The target is an acyl carrier protein from Faecalibacterium.

Target sequence: MERAEIISQITAILEDVAEVSPEDVTESSVLMDDLDLSSMEILTIVADLEETFGLRIPEKELRNFVTMGDLVDYLAANVG

Starting antibody Fv, numbered sequentially along each chain: VH: EVTLKESGPALVKPTQTLTLTCTFSGFSLNTVLMGVGWIRQPPGKALEWLANIHYNDDKFYNPSLKNRLTISKDTSKNQVVLTMTNMDPVDTATYYCARIEWNLLNVWGQGTMVTVSS VL: DIQMTQSPSSLSASVGDRVTITCLASEDIESFLAWYQQKPGKAPKLLIYAAEYLKSGVPSRFSGSGSGTDYTLTISSLQPEDFATYYCQQYYDYPWTFGGGTKVEIK

In silico complex, binder last:
């Protein structure tokens, strides 16, 4: 899947779950401190990503997700 | 606003058991990825991590303290309790509790000084 | 256990100076490193996490860098309120461990 498509789908989920404006999102955006996401909002986004992309994200991977780019990188490496 | 406050005795005799309570507000220990950690700092010395307790009741202890530590939570009271057995003068320190969010100690209490002497 | 070696143990600097503090881990900690500031009589305050990301509200003159075992905290232009002790901490593996601290003093 193209990186741009992955970014588009994550951005839509961010807007739906946490009302994050798409123009505020870049790959360098820090999930908690730039986008002001709570731990619960991030977990909701991860659950929606699992459903959207048909994969399971192990809990141990969650600590790696600091920026938007971290999410994109994970999905790009793990979605067939 | 998230706050934490340590309470317990200021003075403990050698061999006694120390019990410290962390009372917090502004978050719930039922929330996923939340936890409370305990850290100490002897006067003029570096920080030393002691123990964590997490929302799912997972507990982690510094092995250098040879099973002297016990941590527990009472989520309904917003409290975490640390017990440390067999206190010694080398355990004299300021004891802090801190919120763990996403594995980060991101909000700290003011600390409480515990002196161990006869 | 992962040992964190922090250097220097103290330094003297003037307002406006660039300050660099180094933290070395005894093994690869994959950027699971935090930096704290502590003023006398106060609790530590989280400045930086995951080696390079500023906590909200931390001034942009603070920056973190590094990977693997070698990490650096930089203050680009030291301000009067920056005179404090700084600690690194790894949260890669238990037990969590701190560096020995770096005291930044006025020259």
């Amino acid at each position: 899947m193209e990186r741009a498509e992955i970014i588009s789908q994550i951005t839509a989920i961010l807007e739906d779950v946490a009302e994050v404006s798409p123009e505020d999102v870049t790959e360098s955006s820090v999930l908690m401190d730039d986008l002001d996401l709570s731990s619960m909002e991030i977990l909701t986004i991860v659950a929606d990503l699992e459903e959207t992309f048909g994969l399971r994200i192990p809990e141990k991977e969650l600590r790696n997700f600091v920026t938007m780019g971290d999410l994109v990188d994970y999905l790009a490496a793990n979605v067939g | 606003e998230v706050t934490l406050k340590e309470s317990g005795p200021a003075l403990v005799k050698p061999t006694q058991t120390l019990t410290l309570t962390c009372t917090f507000s502004g978050f719930s220990l039922n929330t996923v990825l939340m936890g409370v950690g305990w850290i100490r700092q002897p006067p003029g010395k570096a920080l030393e991590w002691l123990a964590n307790i997490h929302y799912n009741d997972d507990k982690f202890y510094n092995p250098s303290l040879k099973n002297r530590l016990t941590i527990s939570k009472d989520t309904s009271k917003n409290q975490v309790v640390l017990t440390m057995t067999n206190m010694d003068p080398v355990d004299t320190a300021t004891y802090y509790c801190a919120r763990i969010e996403w594995n980060l100690l991101n909000v700290w209490g003011q600390g409480t000084m515990v002196t161990v002497s006869s | 256990d992962i040992q964190m070696t922090q250097s220097p143990s103290s330094l003297s600097a003037s307002v406006g100076d660039r300050v660099t503090i180094t933290c070395l881990a005894s093994e690869d900690i994959e950027s699971f490193l935090a930096w704290y500031q502590q003023k006398p009589g106060k609790a530590p305050k989280l400045l930086i996490y995951a080696a390079e990301y500023l906590k909200s509200g931390v001034p942009s003159r603070f920056s973190g860098s590094g990977s693997g075992t070698d990490y650096t905290l930089t203050i680009s232009s030291l301000q009067p309120e920056d005179f404090a002790t700084y600690y690194c901490q790894q949260y890669y593996d238990y037990p969590w461990t701190f560096g020995g601290g770096t005291k930044v003093e006025i020259k």

Every structure and every effect on binding described here is a computed prediction, not a measurement.

## Variant 1: light-chain 49

The starting design is the first reference. Light-chain Tyr49→Leu replaces a framework tyrosine that rests against the target's Asp33 and hydrogen-bonds to it. Predicted affinity goes down, so tyrosine stays. The complex cannot be modelled with confidence, but leucine has no hydroxyl to offer the aspartate, which may account for the loss.

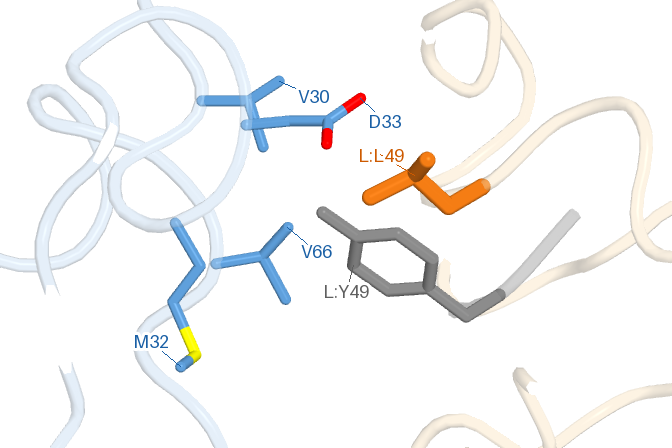
Light-chain Tyr49→Leu, with the old side chain in gray, the new one in orange, and target Val30, Met32, Asp33 and Val66 in blue. Only one of the repeated predictions is pictured each time, with dashes for its possible hydrogen bonds; some don't hold up in repeat predictions, and the text doesn't count them.

## Variant 2: heavy-chain 55, light-chain 91

Heavy-chain Tyr55→Lys replaces a hydrogen-bond partner of target Glu59, while light-chain Tyr91→Asp replaces a ring that only grazes target Arg63. The complex is expected to form less readily, and neither substitution is kept. No reliable pose emerges to show which is responsible.

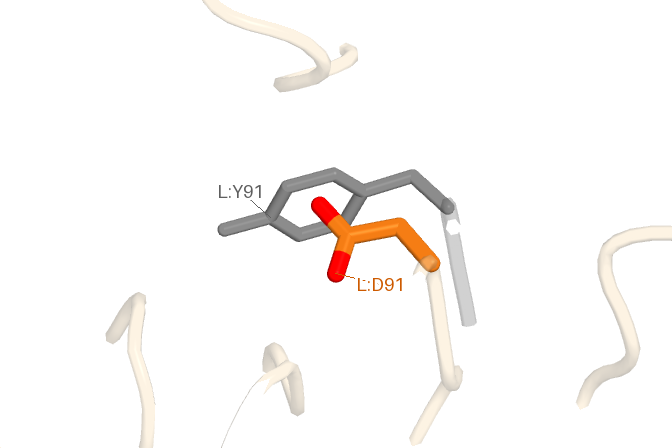
Light-chain Tyr91→Asp, with no target residue close enough to draw.

## Variant 3: heavy-chain 32 and 103

Heavy-chain Val32→Lys changes a CDR-H1 residue lying against target Leu43, and heavy-chain Asn103→Asp changes a CDR-H3 residue just within reach of target Arg63. Modelled binding comes out stronger, making this the new reference.

Lys32 keeps the Leu43 contact and also reaches target Glu59, while Asp103 still only brushes Arg63. Each puts a charge near an opposite one on the target, so either or both could be helping.

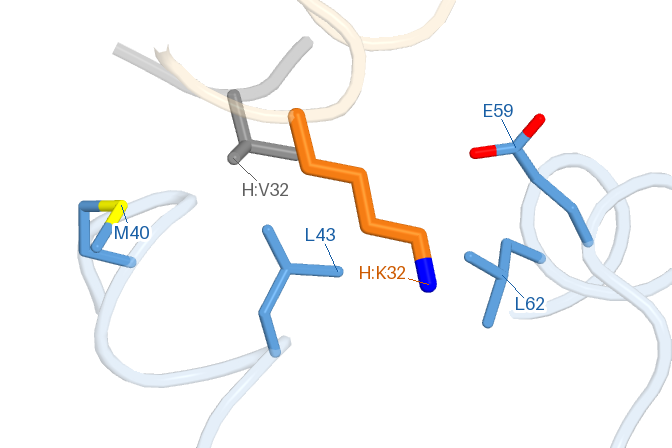
Heavy-chain Val32→Lys beside target Met40, Leu43, Glu59 and Leu62.

## Variant 4: heavy-chain 33

Heavy-chain Leu33→Val shortens a CDR-H1 side chain that presses against target Glu59 and Leu62. Predicted affinity goes up, and valine joins the reference.

Valine makes only glancing contact with target Ser39, Leu43 and Leu62. Nearby, heavy-chain Trp102 gains a hydrogen bond to Ser39, and heavy-chain Thr31 loses touch with target Met40. The smaller side chain may give the neighboring loops room to settle.

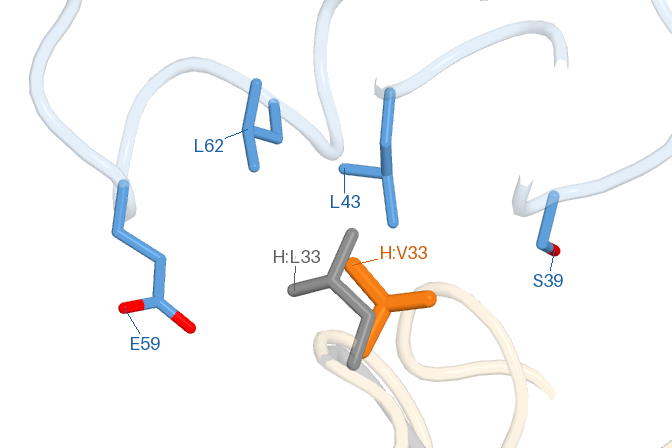
Heavy-chain Leu33→Val with target Ser39, Leu43, Glu59 and Leu62.

## Variant 5: heavy-chain 33 and 102

Heavy-chain Val33→Tyr enlarges that lightly engaged valine. Heavy-chain Trp102→Glu replaces a ring that contacts target Met32, Ser39, Ile42, Leu43 and Leu62 and hydrogen-bonds to Ser39. The complex is predicted to form far less readily, so the reference stands.

There is no dependable structure to inspect. Tyrosine may crowd the interface, and glutamate would bring a charge to a mostly hydrophobic patch.

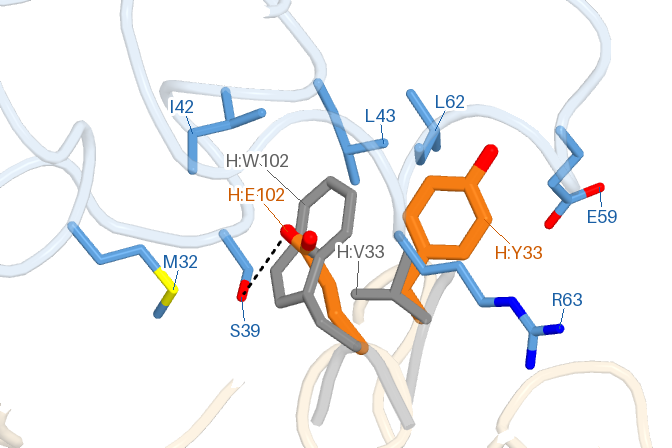
Heavy-chain Val33→Tyr and Trp102→Glu among target Met32, Ser39, Ile42, Leu43, Glu59, Leu62 and Arg63.

## Variant 6: light-chain 31 and 32

Light-chain Ser31→Lys and Phe32→Tyr alter neighbors in CDR-L1. The serine has no consistent target contact, while the phenylalanine lies against target Arg63. Computed binding is weaker than for the reference, and the pair is dropped.

Lys31 finds no steady partner either. Tyr32 keeps the Arg63 contact and adds a hydrogen bond to target Asn64, so the contacts do not explain the decline.

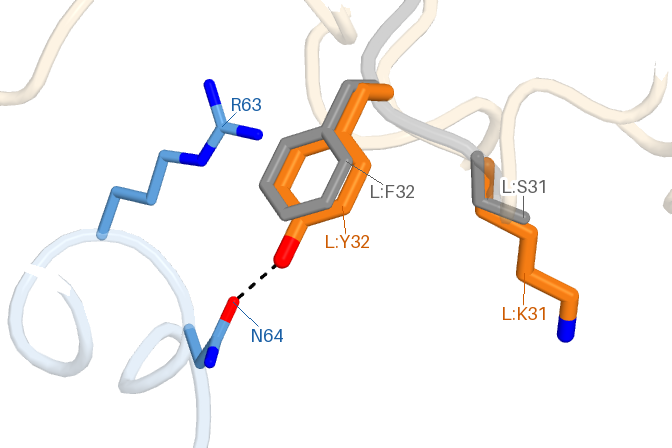
Light-chain Ser31→Lys and Phe32→Tyr with target Arg63 and Asn64.

## Variant 7: heavy-chain 102

Heavy-chain Trp102→Ile removes the large ring that spans target Met32, Ser39, Ile42, Leu43 and Leu62, along with its hydrogen bond to Ser39. Predicted affinity rises, and isoleucine is carried forward.

Ile102 sits against target Leu62 and Arg63. Heavy-chain Thr31 regains target Met40, and heavy-chain Val33 now meets target Glu59. A compact hydrophobic residue seems to let CDR-H1 fit better, even though it covers less of the target itself.

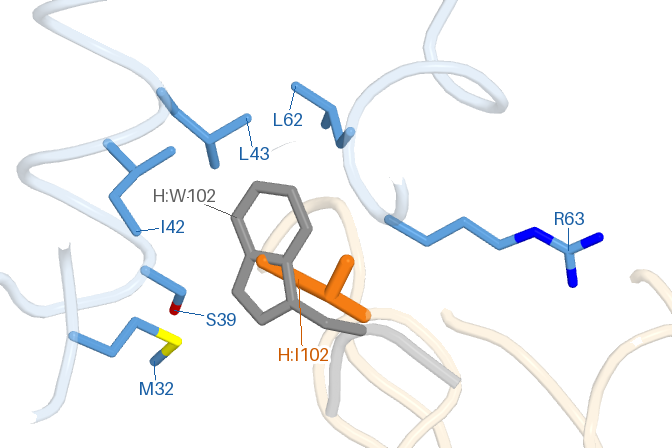
Heavy-chain Trp102→Ile among target Met32, Ser39, Ile42, Leu43, Leu62 and Arg63.

## Variant 8: heavy-chain 101, light-chain 54

Heavy-chain Glu101→Leu replaces a residue that lies against target Met32 and Ser39 and hydrogen-bonds to the serine. Light-chain Leu54→Ala trims one that skims target Asp33. The complex is expected to form much less readily, and both are discarded.

Leu101 hardly reaches either partner, Ala54 remains marginal, and light-chain Lys55 loses its packing against Asp33. Losing glutamate's hydrogen bond is a plausible cause, though the alanine could also contribute.

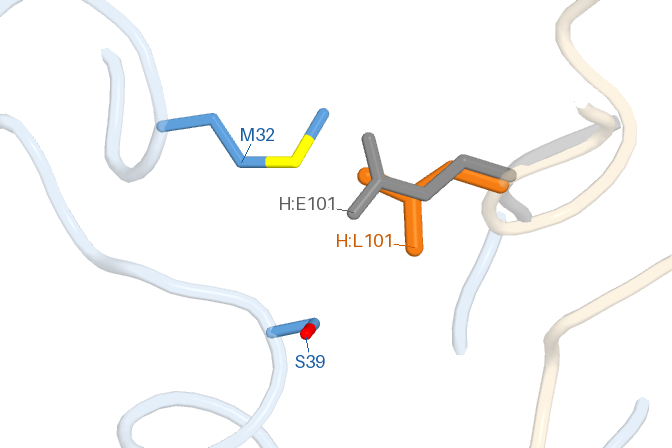
Heavy-chain Glu101→Leu beside target Met32 and Ser39.

## Variant 9: light-chain 53

Light-chain Tyr53→Trp enlarges a CDR-L2 ring resting on target Val30, Val66 and Thr67. Modelled binding comes out about equal to the reference, which keeps tyrosine. Tryptophan covers the same residues, suggesting that either aromatic face suits this largely nonpolar patch.

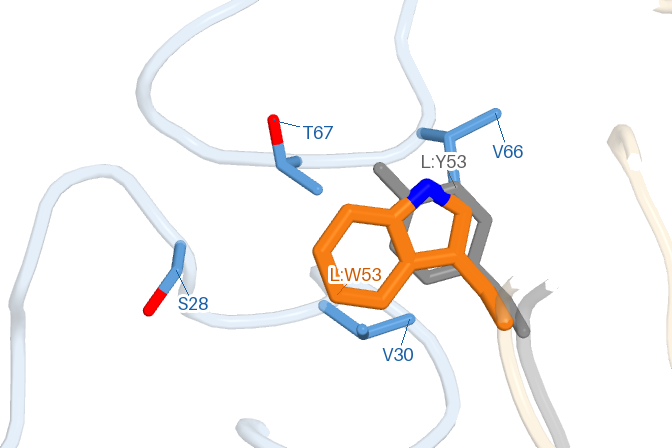
Light-chain Tyr53→Trp with target Ser28, Val30, Val66 and Thr67.

## Variant 10: light-chain 32

Light-chain Phe32→Asn exchanges the ring against target Arg63 for a small amide. Predicted affinity falls, so phenylalanine stays. Asparagine still contacts Arg63 and even hydrogen-bonds to it, but that bond apparently cannot replace a flat ring lying along the arginine.

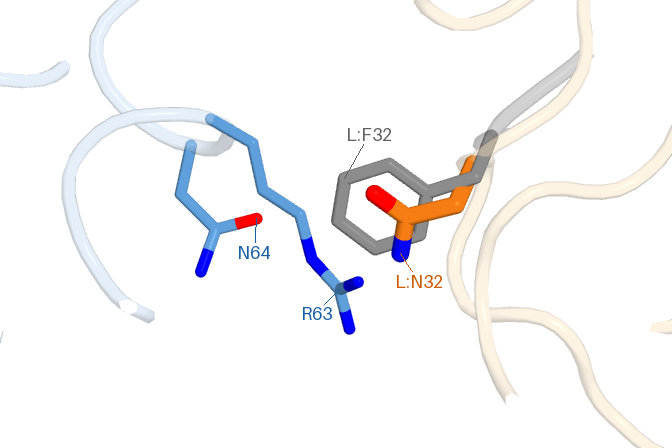
Light-chain Phe32→Asn beside target Arg63 and Asn64.

## Variant 11: light-chain 32 again

Light-chain Phe32→His offers target Arg63 a smaller, polar ring in place of phenylalanine's. The complex is predicted to form about as readily, and the reference is unchanged.

Histidine preserves the packing and hydrogen-bonds to both Arg63 and target Asn64. The ring probably matters more here than added hydrogen bonds, which must compete with water.

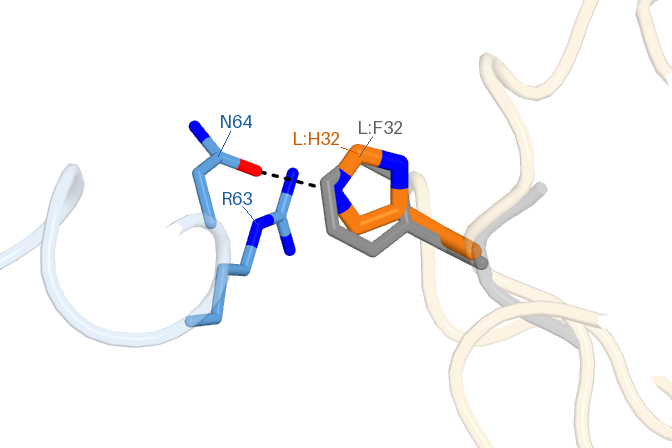
Light-chain Phe32→His beside target Arg63 and Asn64.

## Variant 12: heavy-chain 33

Heavy-chain Val33→Met lengthens a side chain that now contacts target Leu43 and Glu59. Computed binding comes out far weaker, and valine is retained.

Methionine lies against target Glu59 and Leu62, as leucine did, and heavy-chain Lys32 gains a salt bridge to Glu59. These contacts alone do not explain so large a loss, but leucine and methionine both trail valine, which points to limited room.

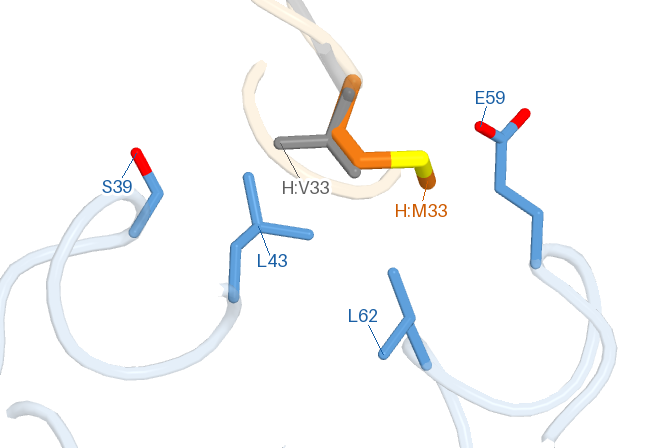
Heavy-chain Val33→Met with target Ser39, Leu43, Glu59 and Leu62.

## Variant 13: light-chain 32 and 53

Light-chain Phe32→Trp enlarges the ring on target Arg63, and light-chain Tyr53→Lys removes the ring on target Val30, Val66 and Thr67. Predicted affinity drops sharply, and neither is adopted. The pose is too uncertain to read, but tryptophan may be too bulky, and a charged lysine is an unlikely match for the valines.

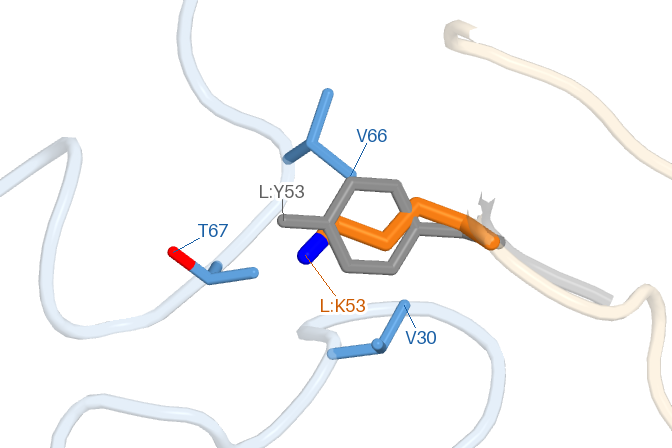
Light-chain Tyr53→Lys with target Val30, Val66 and Thr67.

## Variant 14: heavy-chain 101, light-chain 50

Heavy-chain Glu101→Gln neutralizes the residue that contacts target Met32 and hydrogen-bonds to target Ser39. Light-chain Ala50→Leu enlarges one that just reaches target Val66. The complex is expected to form far less readily, so the reference holds.

No trustworthy pose results. Glutamine may be a poorer hydrogen-bond acceptor for the serine, leucine may not fit, or both.

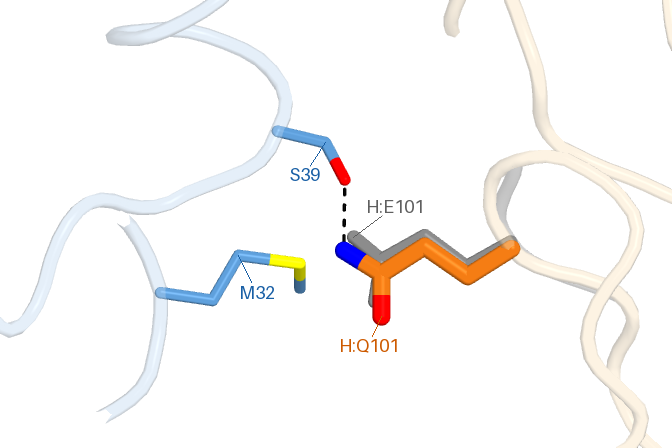
Heavy-chain Glu101→Gln beside target Met32 and Ser39.

## Variant 15: heavy-chain 103, light-chain 49

Heavy-chain Asp103→Trp replaces an aspartate that, in the current reference, lies against target Arg63 and forms a salt bridge with it. Light-chain Tyr49→Asn shortens a residue that hydrogen-bonds to target Asp33 and contacts both it and target Val66. Modelled binding is much weaker, and both are set aside.

The new contacts cannot be assigned with confidence. Tryptophan gives up the charge pairing and asparagine lacks tyrosine's reach, so either could be costly.

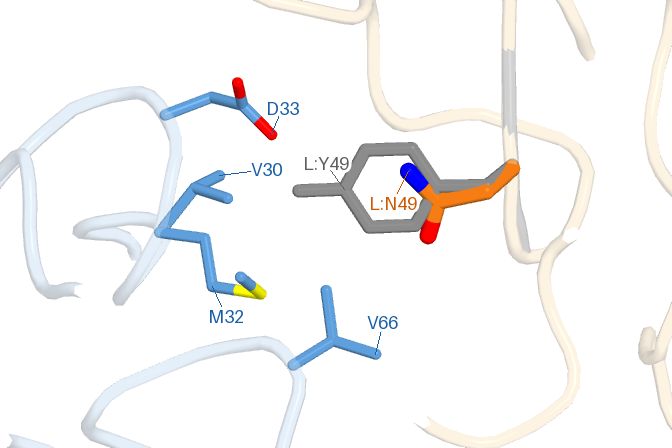
Light-chain Tyr49→Asn, laid onto the reference's pose, with target Val30, Met32, Asp33 and Val66.

## Variant 16: heavy-chain 32, light-chain 31

Heavy-chain Lys32→Pro replaces the lysine against target Leu43 and Glu59, while light-chain Ser31→Lys changes a serine with no lasting target contact. Predicted affinity goes up, and both enter the reference.

Pro32 keeps only the Leu43 contact, and Lys31 again has no steady partner, so the contacts leave the gain unexplained. Proline may stiffen CDR-H1 in a useful shape, or lysine may attract the acidic target from a distance.

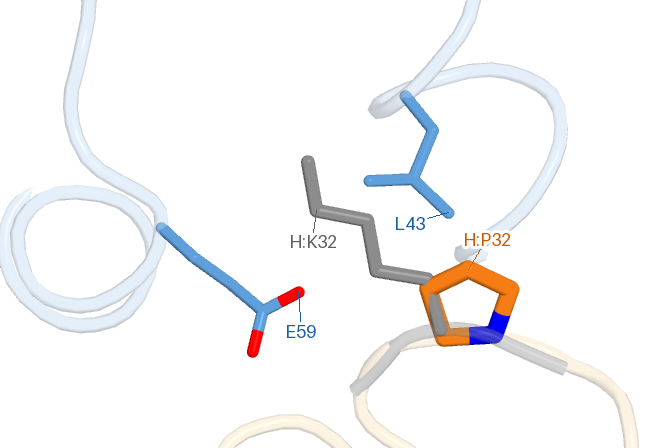
Heavy-chain Lys32→Pro beside target Leu43 and Glu59.

## Variant 17: light-chain 32 and 53

Light-chain Phe32→Asn and Tyr53→Thr remove two rings, the first against target Arg63 and the second against target Val30, Val66 and Thr67. The complex is predicted to form less readily, and both rings stay.

Asn32 touches and hydrogen-bonds to Arg63, while Thr53 keeps the valines but loses Thr67. Heavy-chain Asp103 gains packing against Arg63, as does light-chain Ala50 against Val66, but light-chain Lys55 loses its packing against target Asp33. These adjustments apparently fail to make up for the missing aromatic surface.

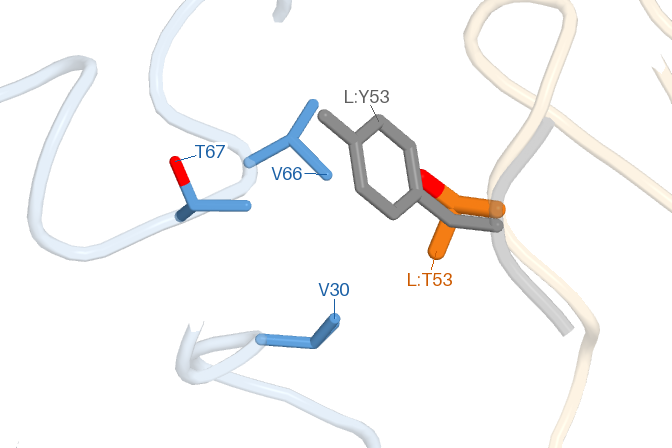
Light-chain Tyr53→Thr with target Val30, Val66 and Thr67.

## Variant 18: light-chain 32 and 55

Light-chain Phe32→Tyr adds a hydroxyl to the ring on target Arg63, and light-chain Lys55→Tyr replaces the salt-bridge partner of target Asp33. Computed binding comes out far weaker, so neither is kept.

Tyr32 holds Arg63 and again hydrogen-bonds to target Asn64. Tyr55 scarcely meets Asp33, and light-chain Ser56 loses its packing there too. The lost salt bridge is a likely contributor, although this variant does not isolate it.

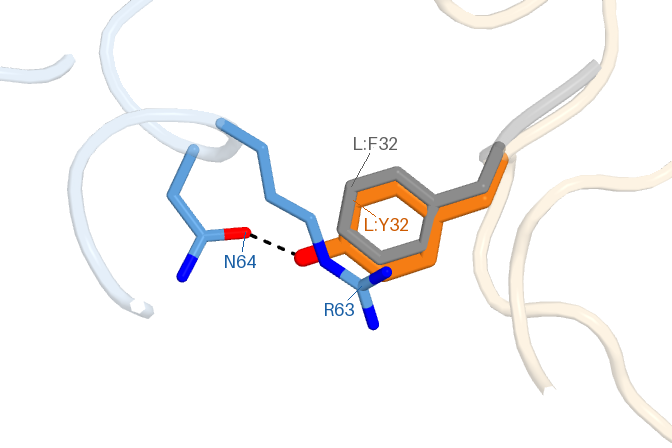
Light-chain Phe32→Tyr beside target Arg63 and Asn64.

## What the target wants

Variant 16 is the best design overall, with far stronger predicted binding than the start. It carries heavy-chain Val32→Pro, Leu33→Val, Trp102→Ile and Asn103→Asp, plus light-chain Ser31→Lys.

Final sequence: VH: EVTLKESGPALVKPTQTLTLTCTFSGFSLNTPVMGVGWIRQPPGKALEWLANIHYNDDKFYNPSLKNRLTISKDTSKNQVVLTMTNMDPVDTATYYCARIEIDLLNVWGQGTMVTVSS VL: DIQMTQSPSSLSASVGDRVTITCLASEDIEKFLAWYQQKPGKAPKLLIYAAEYLKSGVPSRFSGSGSGTDYTLTISSLQPEDFATYYCQQYYDYPWTFGGGTKVEIK

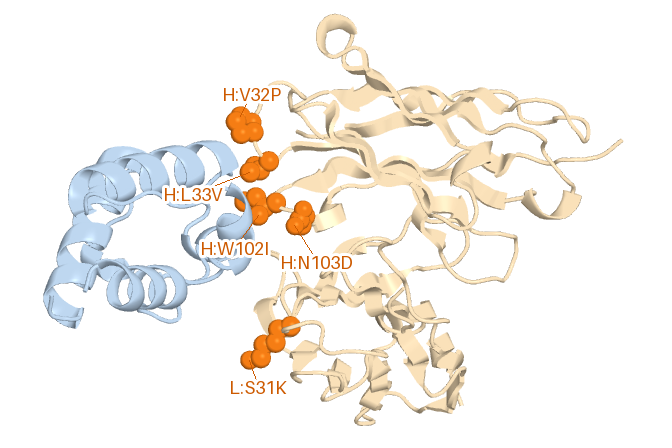
The whole final complex, with the target in pale blue, the binder in pale orange and the side chains that differ from the start as orange spheres.

On the heavy chain, the predictions favor compact, nonpolar side chains facing the target's helices around Leu43, Glu59 and Leu62. Val33 and Ile102 are each supported by a single substitution, and Pro32 as part of a pair. Polar partners surround them: heavy-chain Tyr55 for target Glu59, Glu101 for target Ser39 and Asp103 for target Arg63. Evidence for those three comes only from paired substitutions.

On the light chain, they favor a modest ring at position 32, phenylalanine or histidine, against target Arg63, which also hydrogen-bonds to the backbone of light-chain Tyr91 and Tyr92. Position 53 suits tyrosine or tryptophan over target Val30, Val66 and Thr67. Target Asp33 is best served by light-chain Tyr49, the positive charge of Lys55 and the backbone of Ser56.

The predictions argue against longer side chains at heavy-chain 33, against removing the light-chain rings at 32 and 49, and, less directly, against losing the charged partners or placing charges on the hydrophobic patches. An extra hydrogen bond or salt bridge is not enough reason to keep a substitution, since on this target the fit of the side chain appears to count for more.